Scientist: An arginine stands among acidic side chains on the strands of our target, the (3R)-hydroxymyristoyl-[acyl-carrier-protein] dehydratase of Flavonifractor plautii. The target sequence is: MLDILPHREPMLFIDTVSRLVPGEEAVASFRARPELPCFAGHFPGTPVLPGVYTIEAAAQAADILMMTTERYAGKLPLFMGVREATFRRKILPGDTLEIHVSLLEEKTERAIAACRGQVFVEGVLAADLELRLAFR

The starting design, a 77-residue minibinder, is: MTYEEIIREVKREFAEILKKAMKIKDREERHEVYRVLLRRFRRRLYGEIRSLSFEDRTEVYHLVWGKSDEAREALNN

Colleague: That arginine is the target's R116, and the binder's second and third helices lie across the surrounding strands. All structures and mutation effects here are computed, not measured.

Scientist: Is the binder predicted to bind better with R43→F + R50→Y + E55→W?

Colleague: No, far worse, and it has no reliable placement. In the parent sequence, the best design so far, R50 forms salt bridges with the target's E84 and E130, which tyrosine cannot do. R43 only grazes the target and E55 has no steady contact, so R50 is the likeliest loss.

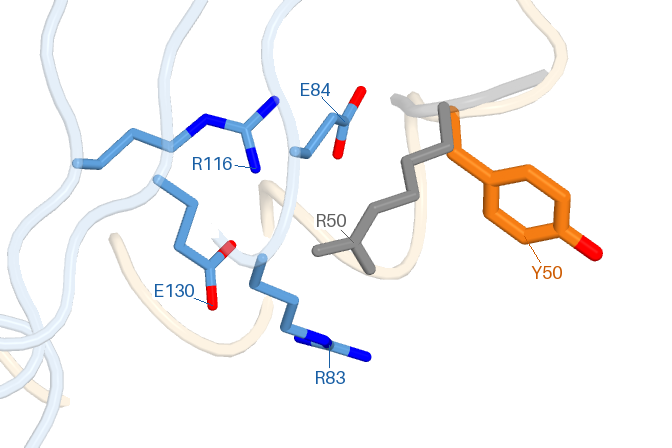
R50→Y overlaid on the parent pose near target E84, R116 and E130, with the old side chain gray, the new one orange and the target blue. Here and below, any dashes link polar atoms that lie close in one sampled model; the text goes by what most predictions agree on, which may be fewer bonds.

Scientist: Would R43→K + R50→P strengthen the modelled grip?

Colleague: No, it weakens greatly, leaving the pose uncertain. Lysine keeps the charge at 43, but proline gives up R50's salt bridges and may also distort the second helix.

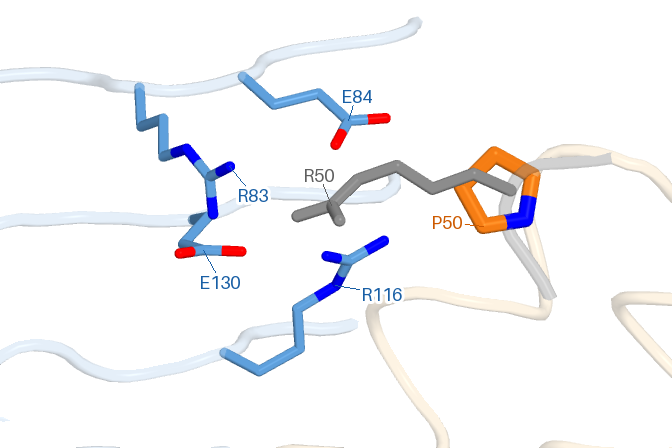
R50→P overlaid on the parent pose near target E84, R116 and E130.

Scientist: Up, down or flat: predicted binding after R35→Q + R42→L + E55→D?

Colleague: Far down, with no dependable pose. The binder's R35 rests against the target's V21 and E24, while R42 pairs with E24 and E25. Removing both positive charges probably leaves that acidic patch poorly matched.

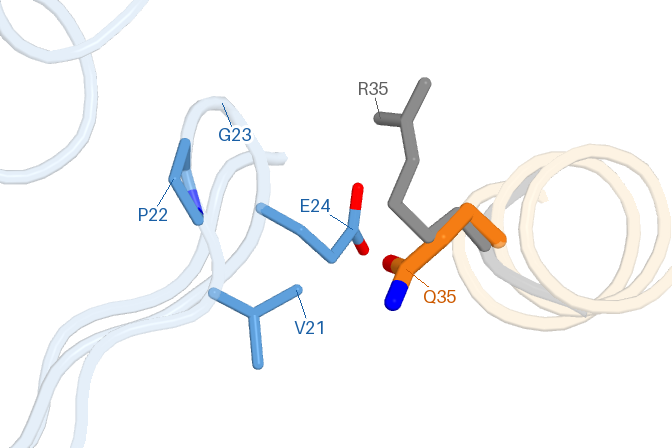
R35→Q overlaid on the parent pose near target V21 and E24.

Scientist: Does the prediction improve with Y46→R + E55→R + H62→E?

Colleague: No, it is much worse, and the placement is unclear. Y46 lies against the target's L104 and R116, where arginine could meet repulsion. H62 touches the target's F120 and hydrogen-bonds to the G123 backbone, whose carbonyl would get no donor from glutamate.

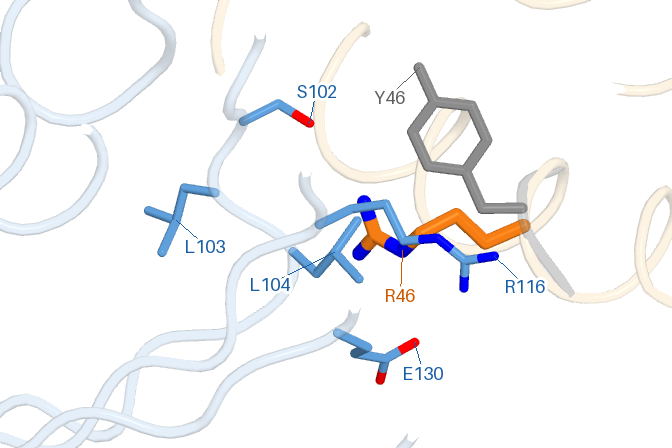
Y46→R overlaid on the parent pose near target L104 and R116.

Scientist: Would R35→H + E55→Q + W65→L tighten the predicted hold?

Colleague: No, it loosens sharply, and no clear pose emerges. W65 covers the target's E25, V27 and H100 through S102, and hydrogen-bonds to Q118. Leucine has neither that breadth nor a donor, though the other mutations may contribute.

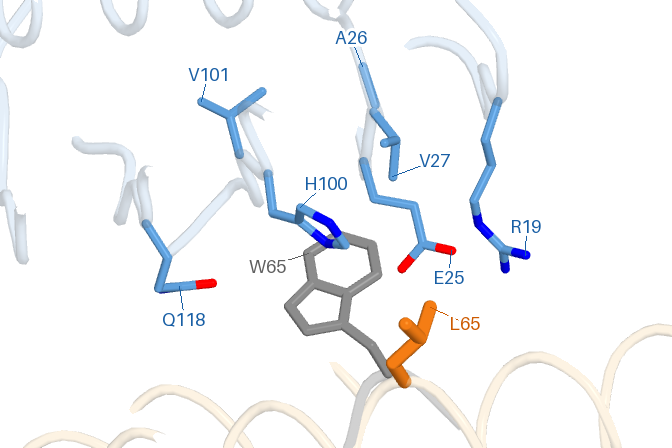
W65→L overlaid on the parent pose near target V27, H100 and Q118.

Scientist: Which way does computed binding go after R42→L + R50→A?

Colleague: Steeply down, without a trustworthy pose. The binder's second helix loses its salt bridges to both the E24/E25 and E84/E130 patches, and nonpolar replacements cannot restore them.

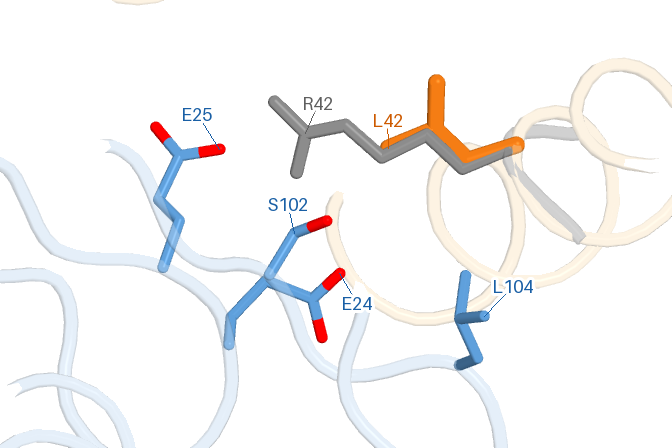
R42→L overlaid on the parent pose near target E24, E25 and S102.

Scientist: Is binding expected to be better with R39→F + Y46→V + F54→Y?

Colleague: No, far worse, with the docking unresolved. Phenylalanine cannot keep R39's salt bridge to the target's E106, and valine probably falls short of L104 and R116. F54, against the target's T86, R88 and L125, changes least by gaining a hydroxyl.

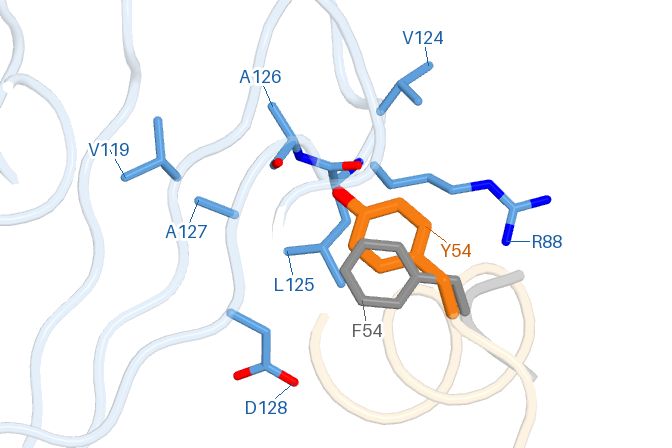
F54→Y overlaid on the parent pose near target R88 and L125.

Scientist: Would R35→N + R39→L + R72→Q strengthen predicted binding?

Colleague: No, it weakens badly, and the binder finds no settled position. R39's salt bridge goes, along with the long side chains beside the target's V21. R72 sits near the like-charged R19, but any relief from neutralizing it seems outweighed.

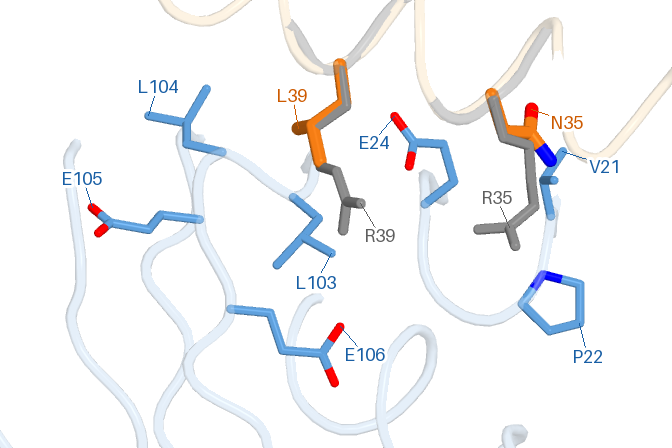
R39→L + R35→N overlaid on the parent pose near target V21, E24, L104 and E106.

Scientist: Up, down or flat in the prediction: R42→K + R43→D?

Colleague: Far down, with no credible pose. Lysine keeps R42's charge but lacks its forked hydrogen-bonding tip, and aspartate at 43 brings negative charge near the target's E105. Either could be responsible.

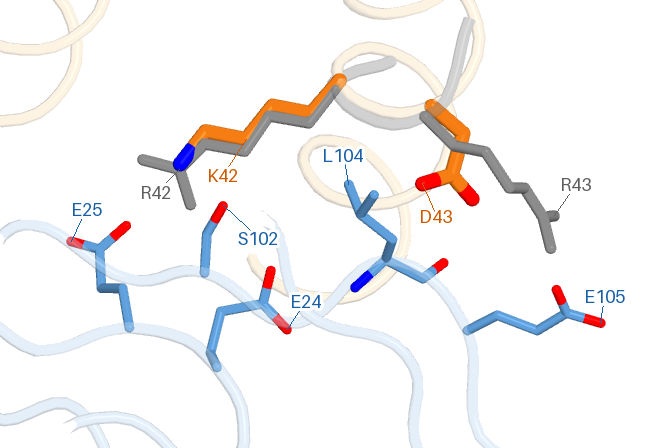
R42→K + R43→D overlaid on the parent pose near target E24, E25 and E105.

Scientist: Does modelled binding get better with F54→P + D69→E?

Colleague: No, it is about the same, so the parent sequence stays. Proline still touches the target's R88 but loses T86 and L125. E69 leans on the target's R19 without the old salt bridge. Neither the ring nor that bridge looks essential, and proline may be tolerated because 54 is near the start of its helix.

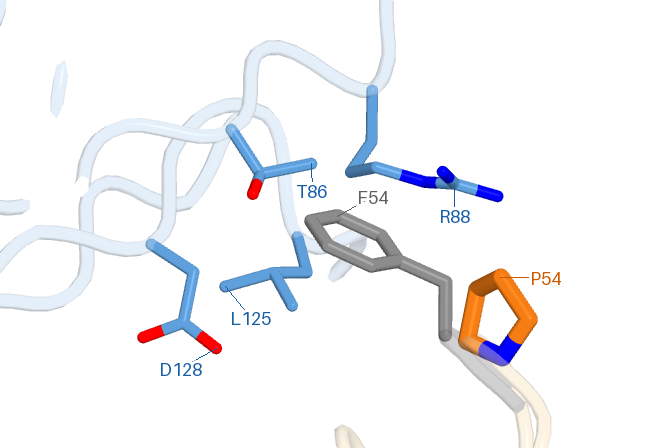
F54→P near target T86, R88 and L125.

Scientist: Would R35→L + E55→K + Y61→Q firm up the computed grip?

Colleague: No, it becomes much weaker and the pose is lost. Y61 lies over the target's Q118 and L125 and hydrogen-bonds to R116 and D128. Glutamine is polar too, but probably cannot match the ring's reach and surface.

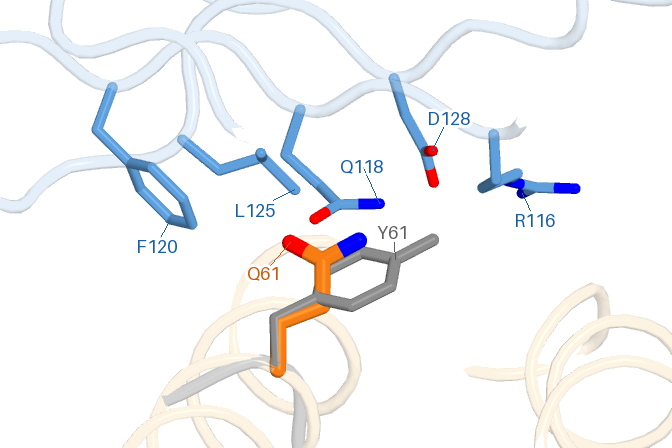
Y61→Q overlaid on the parent pose near target R116, Q118, L125 and D128.

Scientist: Where does predicted binding head after R39→N + R50→Q?

Colleague: Far down, with no convincing placement. Neutral amides replace the arginines that pair with the target's E106, E84 and E130, which suggests that polarity alone is not enough.

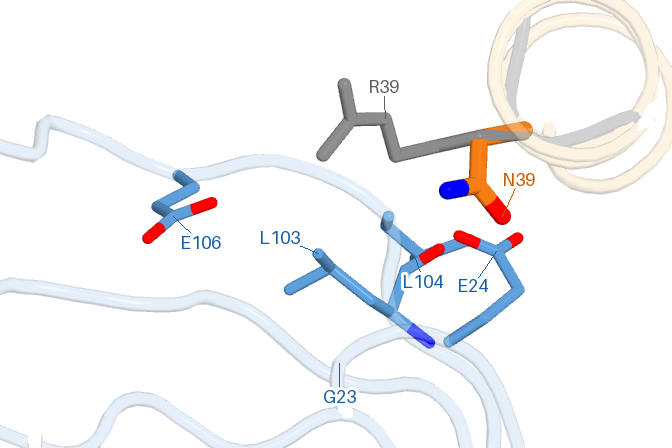
R39→N overlaid on the parent pose near target L103, L104 and E106.

Scientist: Is the binder expected to bind better with I7→R + R57→A + D69→V?

Colleague: Yes, better, and this becomes the parent sequence. R57 pairs with the target's D128 but crowds the like-charged R116, whereas alanine just brushes L125. V69 trades the R19 salt bridge for simple contact, and position 7 has no steady contact either way. The binder's Y46 gains a hydrogen bond to S102 and R72 a salt bridge to E24, while the R50–E130, Y61–R116 and S68–R19 links go. Reduced repulsion may help, but no mutation is isolated.

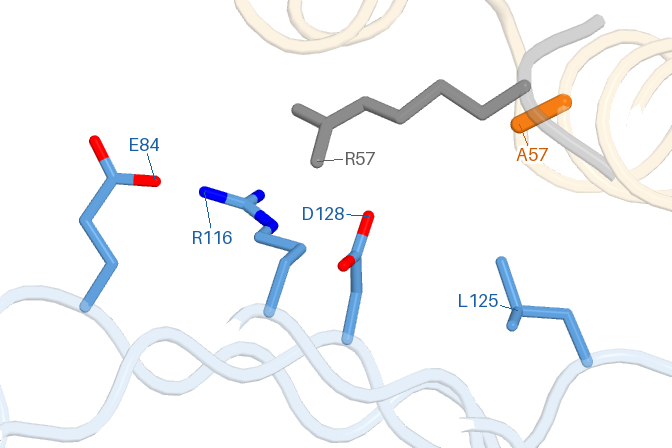
R57→A near target R116, L125 and D128.

Scientist: Would L38→Y + F54→L strengthen the predicted grip?

Colleague: No, it stays roughly level, so neither is kept. Position 38 shifts from touching the target's E24 to hydrogen-bonding with E25, and leucine keeps F54's contacts with R88, V124 and L125. New hydrogen bonds elsewhere may be offset by W65 slipping from V27 and S102.

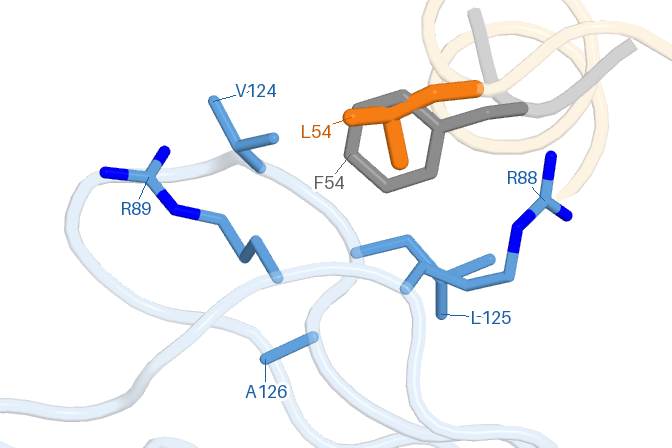
F54→L near target R88, V124 and L125.

Scientist: Up, down or flat: modelled binding after L38→F + F54→L + A57→M?

Colleague: Far down, with the pose in doubt. Leucine at 54 is tolerated in the previous round, so suspicion falls on the others. Phenylalanine offers no hydroxyl to the nearby target glutamates, and methionine may crowd L125, but the contacts cannot settle it.

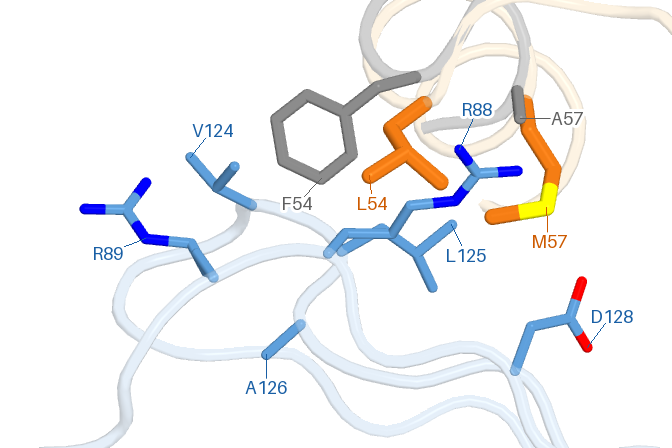
F54→L + A57→M overlaid on the parent pose near target R88, L125 and D128.

Scientist: Does predicted binding improve with R35→N + F54→T?

Colleague: Yes, and both enter the parent sequence. R35 by now only skims the target's G23 and E24, while asparagine hydrogen-bonds to E24. Threonine keeps R88 but gives up V124 and L125. The binder's R39 takes over from R72 in pairing with E24, and its L52 backbone bonds to R88. The gain may reflect this resettling, and asparagine's earlier poor showing may be due to its accompanying mutations.

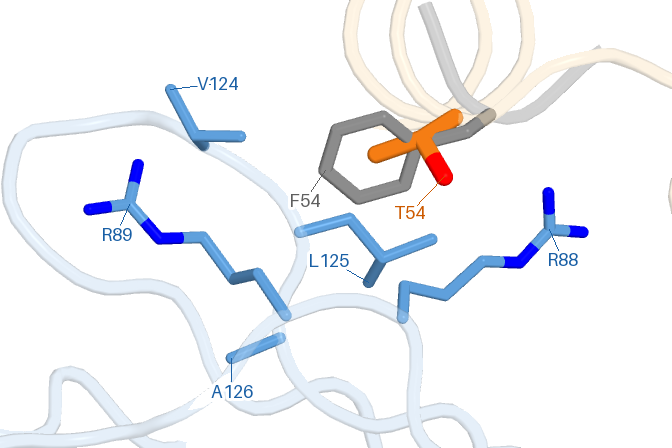
F54→T near target R88, V124 and L125.

Scientist: Would R8→A + Y46→F strengthen the computed hold?

Colleague: No, it stays about where it is, and the parent sequence stands. Position 8 has no steady target contact. Phenylalanine loses the hydrogen bond to the target's S102 but still meets L104 and R116, so the ring seems to matter more than the hydroxyl.

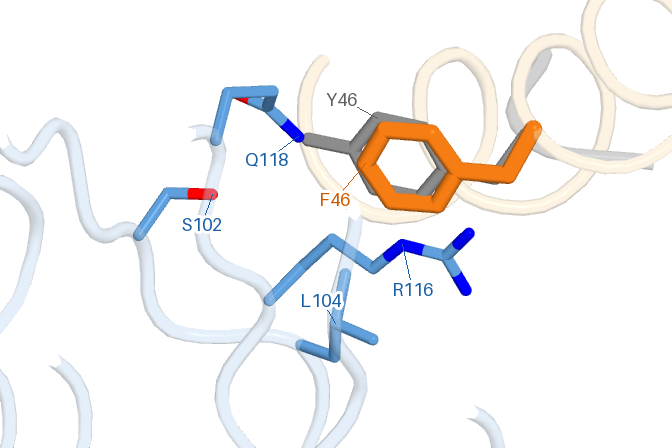
Y46→F near target S102, L104 and R116.

Scientist: Which way does the prediction move after R42→N + Y61→Q?

Colleague: Sharply down, with no reliable pose. Asparagine cannot keep R42's salt bridge to the target's E25, and glutamine removes the ring lying over Q118, F120 and L125 and bonding to D128. Both losses could matter.

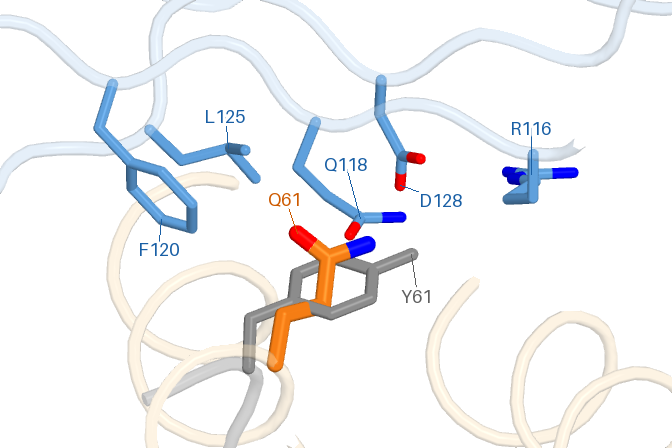
Y61→Q overlaid on the parent pose near target Q118, F120, L125 and D128.

Scientist: Which design comes out best?

Colleague: The one carrying I7→R + R35→N + F54→T + R57→A + D69→V, with a confidently modelled interface and far better predicted binding than the start: MTYEEIRREVKREFAEILKKAMKIKDREERHEVYNVLLRRFRRRLYGEIRSLSTEDATEVYHLVWGKSVEAREALNN

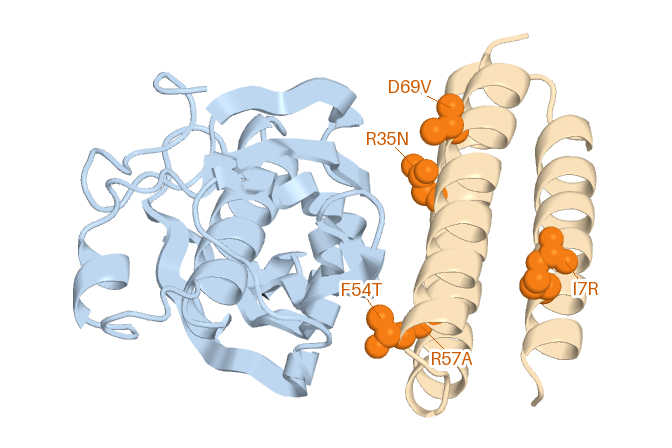
The final complex, with the target pale blue, the binder pale orange and the side chains that differ from the start as orange spheres.

Scientist: So what does this target want from a binder?

Colleague: The predictions favor arginines at binder positions 39, 42 and 50, facing the target's E24, E25 and E84, with R43 reaching E105 and E130. They favor a ring at 46 against L104 and R116, Y61 bonding to D128, H62 at the G123 backbone, and W65 spanning H100 through S102. These preferences are inferred from mutations made in groups.

Around that core, the best design has asparagine at 35, alanine at 57 and valine at 69, while 54 accepts several smaller side chains. The predictions argue against neutralizing the arginines that face acidic patches, shrinking the central aromatics, or, more tentatively, placing positive charge by R116 without a good acidic partner.